User: Which surface does this minibinder cover on its target, the molybdopterin synthase sulfur carrier subunit from Bacillaceae?

Target: MVQILLFASLAQQAGTRKISLELDTPVTIEQVRDHLQNQLGQLTGIENALIAVNEEYADLTVEITKGDTIAFIPPVSGG

Starting binder: GSSSEEESVEELLEKAKKAAADDIREMVAARAGLDDEDLESEEALEEYRRALNIAFRVLRSLAKQPNGAEILSKWLRAAQ

This is the structural model for those sequences.
């Protein structure tokens, strides 16, 4: 099981800041993002979000395992 | 100064931190039913602090990457 943290507009779109996913690990962050899009529908801005594994920046190729926390931090809207 | 073509990673990091803090503050205030300037609720302040700490750690981690300035710049531009 992996935990997803959604920030700012992503949390608003999803209706929650935290999501738990049961995935057949190891999976890449790209696969996790695809799962979120399928499960929650279109998440505007997620394709440009900064992604972190356990509070450290990660790119789409990074593999995750059970117990990891993945954060998606979308581009800020500015105003 | 050392910059000749673009902002330094340190300047980009400061911009990113401020922008993230503003977004998180507005998000927390909207969920708590507060104005974006007034974070009096204990729950709102705690949520804001937790989210901010995570965001700052991620941004600092990104700034340490060899291509951190490029990634930060793209992220800030995508916000338009």
């Amino acid at each position: 099981m992996v935990q997803i943290l959604l920030f700012a507009s992503l949390a608003q779109q999803a209706g929650t800041r935290k999501i738990s996913l049961e995935l057949d690990t190891p999976v890449t962050i790209e696969q996790v993002r695809d799962h979120l899009q399928n499960q929650l529908g279109q998440l505007t801005g997620i394709e440009n979000a900064l992604i972190a594994v356990n509070e450290e920046y990660a790119d789409l190729t990074v593999e995750i395992t059970k117990g990891d926390t993945i954060a998606f931090i979308p581009p800020v809207s500015g105003g | 100064g050392s910059s000749s073509e673009e902002e330094s990673v340190e300047e980009l990091l400061e911009k990113a931190k401020k922008a993230a803090a503003d977004d998180i503050r507005e998000m927390v205030a909207a969920r708590a039913g507060l104005d974006d300037e007034d974070l009096e609720s204990e729950e709102a302040l705690e949520e804001y602090r937790r989210a901010l700490n995570i965001a700052f750690r991620v941004l600092r981690s990104l700034a340490k990457q060899p291509n951190g300035a490029e990634i930060l710049s793209k992220w800030l531009r995508a916000a338009q």

Expert: Its three helices cover a hydrophobic patch on the target's strands (Phe7, Leu50, Ala52, Ile73), loops bearing Arg17, Glu55, Glu56 and Tyr57, and the tail beginning at Pro74. All structures here, and all verdicts on whether binding rises, falls or holds, are computed rather than measured.

User: What does the first step, Ala55→Trp + Val58→Tyr + Ala78→Tyr + Ala79→Val, do to the binder?

Expert: Ala55 grazes target Phe7 and Ile73, Val58 rests on target Ala52, Glu55 and Ile73, and the other alanines meet target Pro75. Predicted binding is far weaker, and no reliable pose emerges. These close-fitting sites probably lack room for so much bulk.

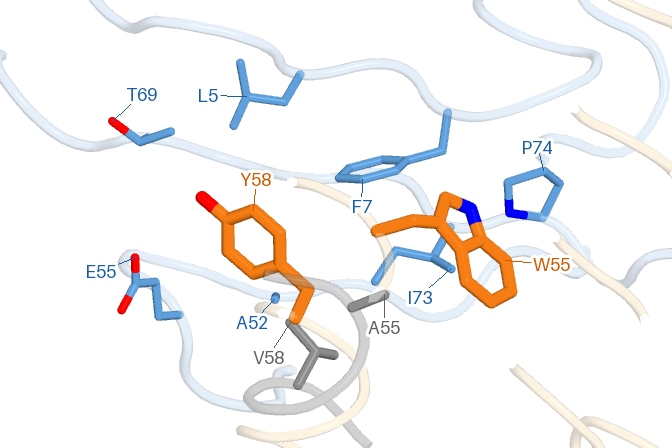
Val58→Tyr + Ala55→Trp near target Phe7, Ala52 and Ile73, with old side chains gray, new ones orange and target residues blue. Here and below, any dashes link polar atoms that lie close in one sampled model; the text follows the consensus of the predictions, so the two can differ.

User: What about Ala20→Leu + Arg31→Glu on the starting binder?

Expert: On helix 1, Ala20 hardly reaches target Val76, while Arg31 faces the like charge of target Arg17. This design ranks higher and becomes the current lead. Leu20 covers target Ile73 and Val76, and Glu31 forms a salt bridge with Arg17. Fuller packing and relieved repulsion may both contribute.

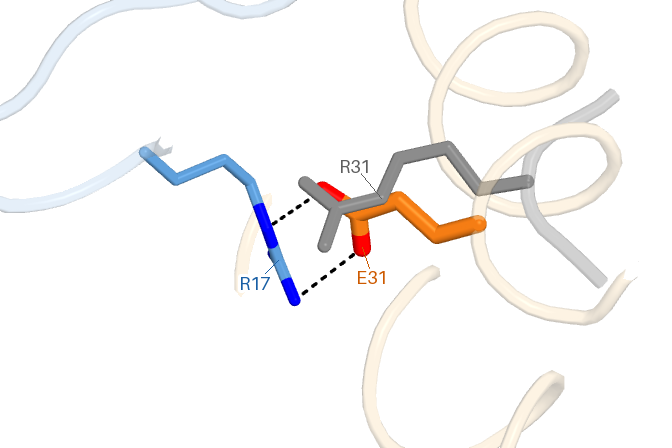
Arg31→Glu beside target Arg17.

User: And Asp22→Val + Met27→Gln + Ala79→Ser on that lead?

Expert: Asp22 has no stable partner, Met27 touches target Phe7, Ala8, Ala11 and Arg17, and Ala79 meets target Pro75 and Val76. Predicted binding is about unchanged, so the lead stays. Ser79 hydrogen-bonds to the Val76 backbone while Gln27 loses Phe7, possibly an even trade.

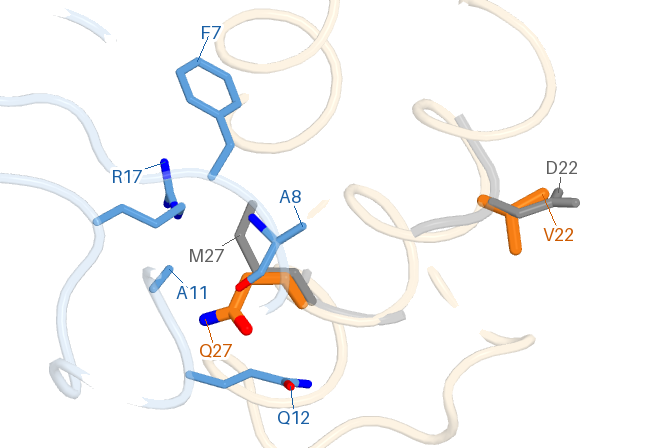
Met27→Gln + Asp22→Val with target Phe7, Ala8, Ala11 and Arg17.

User: How does Asp23→Glu + Ala55→Gly + Arg57→Ser + Leu62→Tyr fare?

Expert: In order, the old residues engage the target's Ser77 backbone, Phe7, Glu55, and Leu50 with Tyr57. The variant ranks about level and is not kept. Tyr62 gains hydrogen bonds to the target backbone at Ile51 and Ala58, perhaps offsetting the lost Ser77 bond and Glu55 salt bridge.

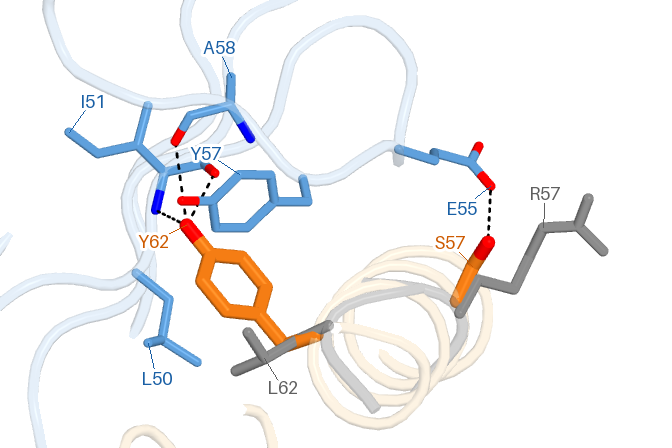
Leu62→Tyr + Arg57→Ser with target Leu50, Ile51, Glu55, Tyr57 and Ala58.

User: What about Asp23→Ser + Ser61→Lys + Ala78→Thr?

Expert: Asp23 and Ser61 hydrogen-bond to the target backbone at Ser77 and Tyr57, and Ala78 touches target Asn48 and Pro75. The set is predicted to diminish binding. Thr78 keeps its neighbours, but both backbone bonds disappear, which is the likely cost.

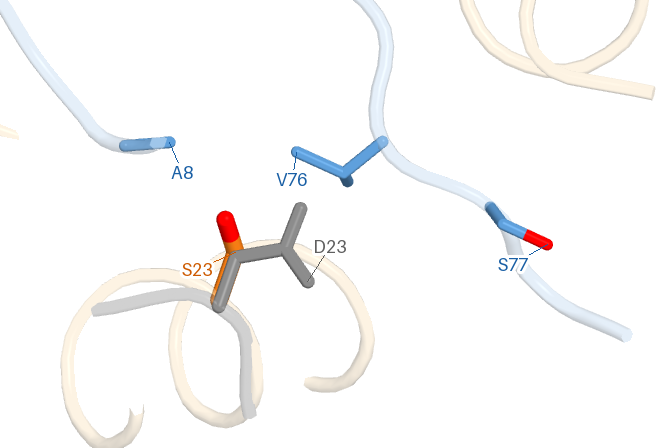
Asp23→Ser near target Ala8, Val76 and Ser77.

User: And Arg50→Lys + Ala51→Ser + Ala55→Asn + Ser61→Asn?

Expert: Along helix 2, Arg50 lies near target Lys18, both alanines face target Phe7, and Ser61 bonds to target Tyr57. This ranks lower. Ser51 and Asn55 press polar groups against Phe7, probably a poor match for its ring, and Asn61 bonds to the backbone of target Glu55 instead.

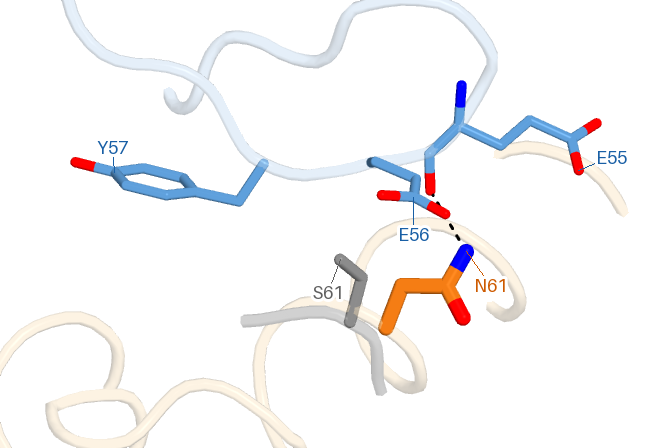
Ser61→Asn beside target Glu55, Glu56 and Tyr57.

User: What follows from Glu47→Lys + Ile54→Asn?

Expert: Glu47 pairs with target Arg17, and Ile54 lies against target Leu5 and Phe7. Predicted binding is weaker. Lys47 scarcely reaches Arg17, and Asn54 meets target Glu55 instead of the hydrophobic patch. Either loss could be responsible.

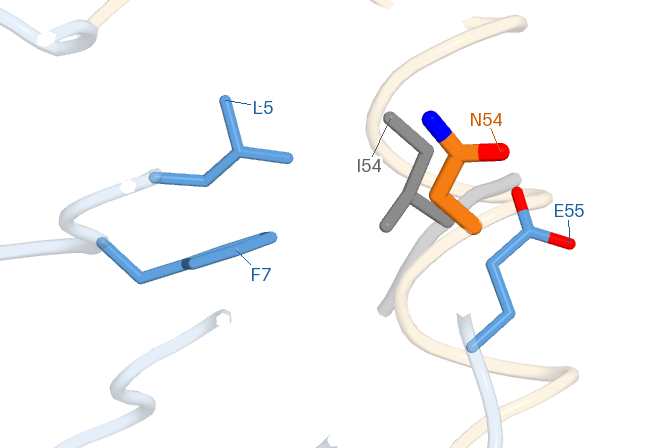
Ile54→Asn with target Leu5, Phe7 and Glu55.

User: How about Met27→Leu + Trp75→Leu + Ala78→Arg + Ala79→Phe?

Expert: Met27 sits by target Phe7, and the alanines by target Pro75. Trp75, on helix 3, spans target Leu50 and Pro74 through Val76, hydrogen-bonding to the Ile73 and Pro74 backbone. The design ranks far lower, without a dependable pose. Leucine lacks tryptophan's broad ring and hydrogen-bond donor, a plausible cause that this step does not isolate.

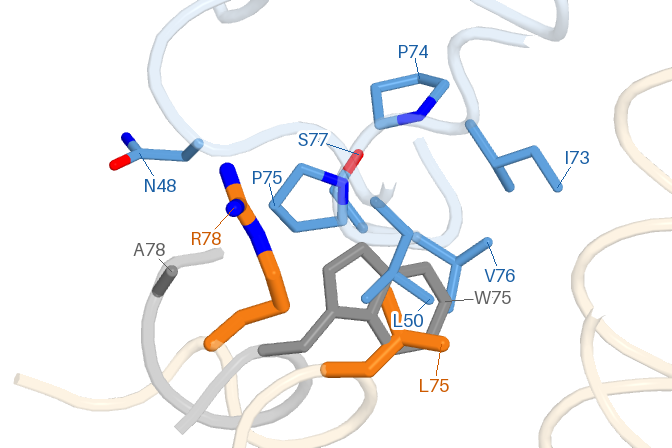
Trp75→Leu + Ala78→Arg near target Asn48, Leu50 and Ile73 through Ser77.

User: And Met27→Gln + Glu31→Phe + Glu47→Val + Ala79→Gly?

Expert: Met27 touches target Arg17, both glutamates form salt bridges with it, and Ala79 rests on the target's tail. The combination is predicted to boost binding and becomes the current lead. Phe31 spreads over target Ala11, Gln12, Gly15, Thr16 and Arg17, while Gln27 and Val47 also contact Arg17. Broad packing apparently can outweigh salt bridges, which compete with water.

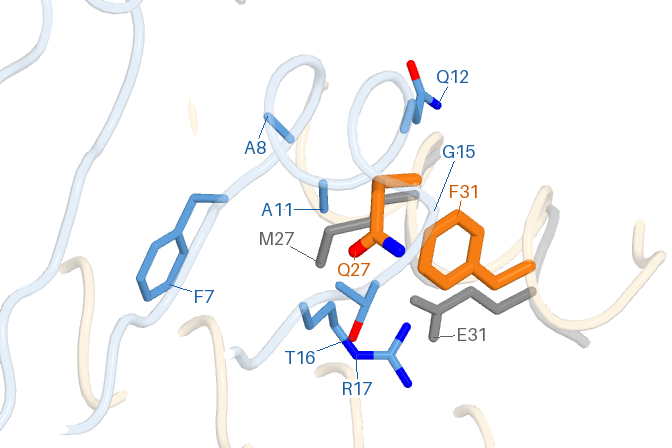
Met27→Gln + Glu31→Phe with target Ala11, Gln12 and Gly15 through Arg17.

User: What does Ala19→Arg + Asp22→Val + Lys64→Arg do?

Expert: Ala19 touches target Val76, and the others have no lasting contact. Predicted binding is stronger, making this the current lead. Arg19 extends along target Val76 to Gly78, Val22 meets Gly78, and Arg64 pairs with target Glu56. Binder Asp23 gains backbone bonds to target Gly78 and Gly79, suggesting a better-held tail.

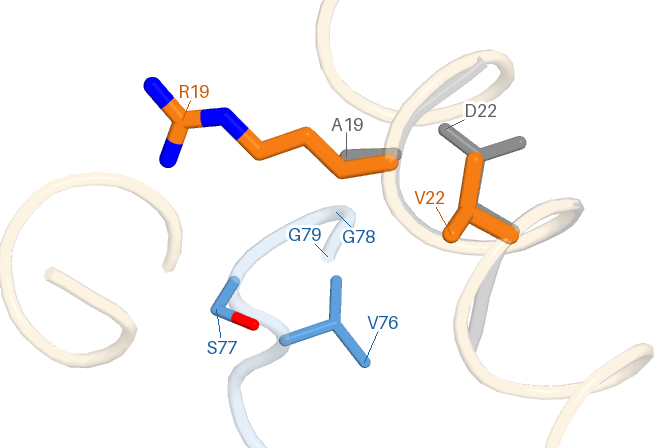
Ala19→Arg + Asp22→Val along target Val76 through Gly79.

User: And Arg19→Phe + Val22→Ile + Val47→Ile + Arg64→Gln?

Expert: Arg19 and Val22 line the target's tail, Val47 touches its Arg17, and Arg64 its Glu56. The ranking hardly moves, and the lead stands. The packing partners persist while the Glu56 salt bridge goes, so that bridge may be dispensable.

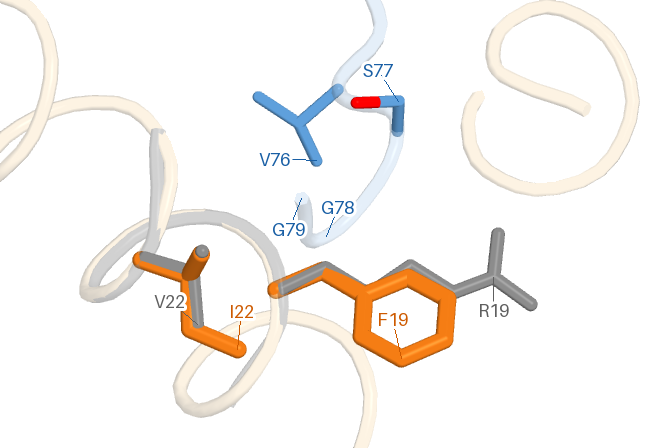
Arg19→Phe + Val22→Ile along target Val76 through Gly79.

User: What about Lys18→Arg + Gln65→Arg?

Expert: Binder Lys18 has no regular partner, and Gln65, in a loop, leans on target Tyr57. Predicted binding holds steady, leaving the lead in place. Arg18 stays unengaged and Arg65 keeps Tyr57, which probably explains the tie.

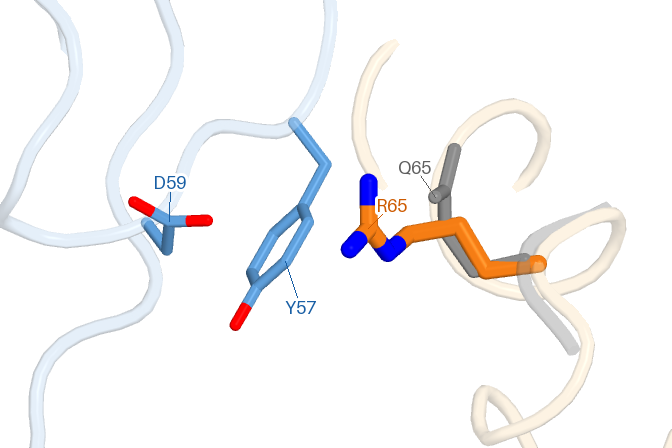
Gln65→Arg near target Tyr57 and Asp59.

User: How does Ala51→Leu + Asn53→Thr + Leu76→Phe compare?

Expert: Ala51 brushes target Phe7, and the others make no consistent contact. The variant ranks lower. Leu51 reaches target Leu5, Phe7 and Arg17, and Phe76 meets target Val76, but binder Arg19 and Val22 lose target Gly78. Disturbing the tail may cost more than the new packing supplies.

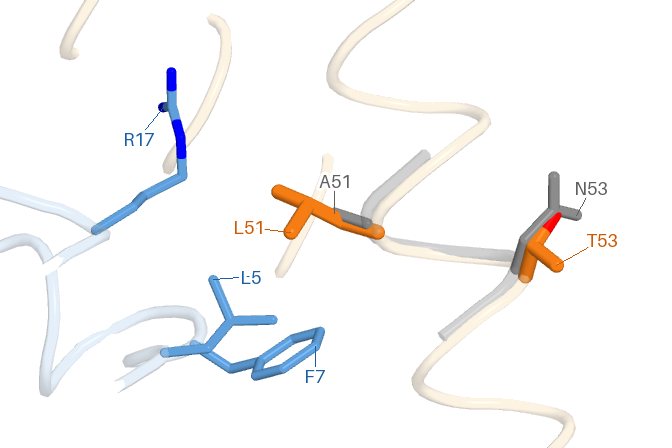
Ala51→Leu + Asn53→Thr with target Leu5, Phe7 and Arg17.

User: What happens with Arg19→Tyr + Ile24→Met + Val28→Tyr + Trp75→Asp?

Expert: Arg19 lines the target's tail, Ile24 skims target Phe7, and Val28 has no settled partner. Trp75 covers target Leu50 and Pro74 through Val76 and hydrogen-bonds to the backbone. Predicted binding is far weaker, with no trustworthy pose from which to read new contacts. A small, charged aspartate probably cannot replace tryptophan on this hydrophobic surface, though the other substitutions may share the blame.

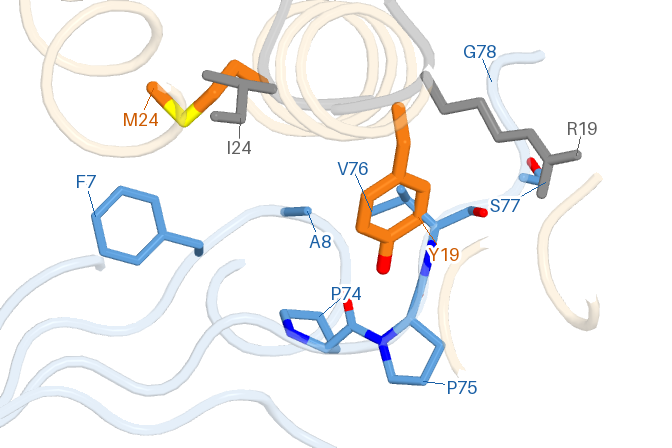
Arg19→Tyr + Ile24→Met laid onto the earlier design's pose, near target Phe7, Ala8 and Pro74 through Gly78.

User: And Gln65→Arg + Leu76→Phe?

Expert: Gln65 touches target Tyr57, and Leu76 is unengaged. This pair is predicted to diminish binding. Phe76 again meets target Val76 as helix 1 loses tail contacts. Since Arg65 is tolerated in an earlier step, Phe76 is the likelier cause.

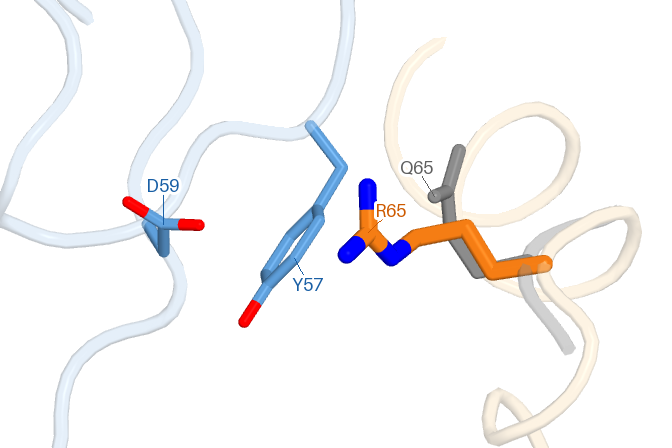
Gln65→Arg beside target Tyr57 and Asp59.

User: How does Asp23→Gln + Ala55→Tyr fare?

Expert: Asp23 rests on target Val76 and hydrogen-bonds to the target backbone from Ser77 through Gly79, while Ala55 sits against target Phe7. The design ranks far lower than the current lead. Gln23 keeps only the Val76 contact, Tyr55 meets target Phe7 and Ile73, and binder Leu20 loses Ile73. The missing tail bonds and crowding by the tyrosine are both plausible causes.

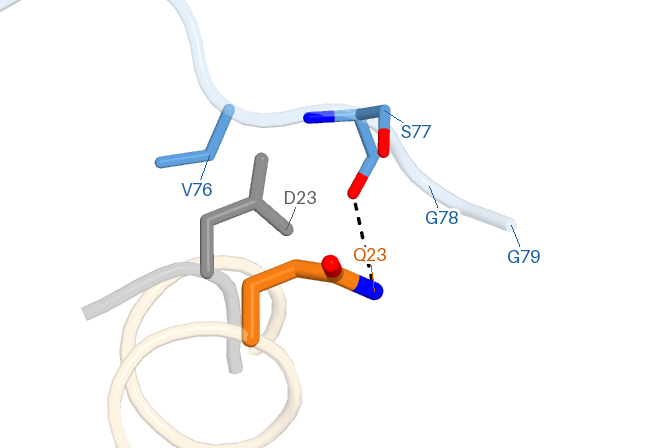
Asp23→Gln along target Val76 through Gly79, with the old binder laid onto the new pose.

User: Which design ranks highest overall?

Expert: The lead from the tenth step, which ranks far higher than the start and has a confidently predicted interface. It carries Ala19→Arg + Ala20→Leu + Asp22→Val + Met27→Gln + Arg31→Phe + Glu47→Val + Lys64→Arg + Ala79→Gly.

Final binder: GSSSEEESVEELLEKAKKRLAVDIREQVAAFAGLDDEDLESEEALEVYRRALNIAFRVLRSLARQPNGAEILSKWLRAGQ

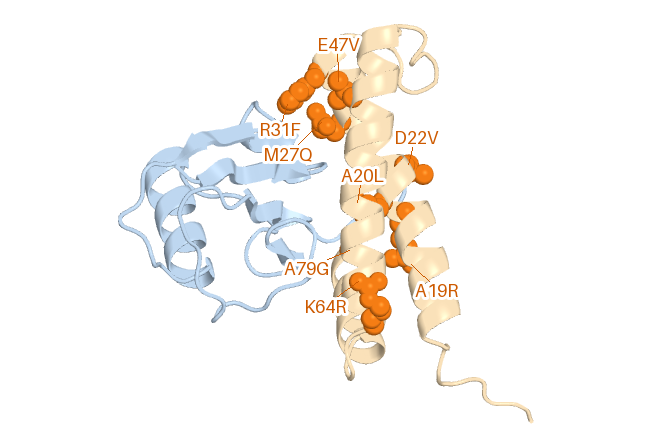
The whole final complex, with the target pale blue, the binder pale orange and the side chains that differ from the start as orange spheres.

User: So what does this target want from a binder?

Expert: The predictions favor hydrophobic cover for the target's strands and the base of its tail, supplied by binder Leu20, Ile54, Val58, Leu62 and Trp75, with tyrosine apparently tolerated at 62. They also favor hydrogen bonds to the target backbone from Asp23, Ser61 and Trp75. Binder positions 19 and 22 suit side chains that lie along the tail, arginine or phenylalanine at the first and valine or isoleucine at the second. Around target Arg17, the preferred combination is binder Gln27, Phe31 and Val47.

The predictions disfavor replacing binder Trp75, adding bulk at 55, 58 or 76, and putting polar groups against target Phe7 or positive charge near target Arg17. Every step changes several residues together, so each preference for a single position remains an inference.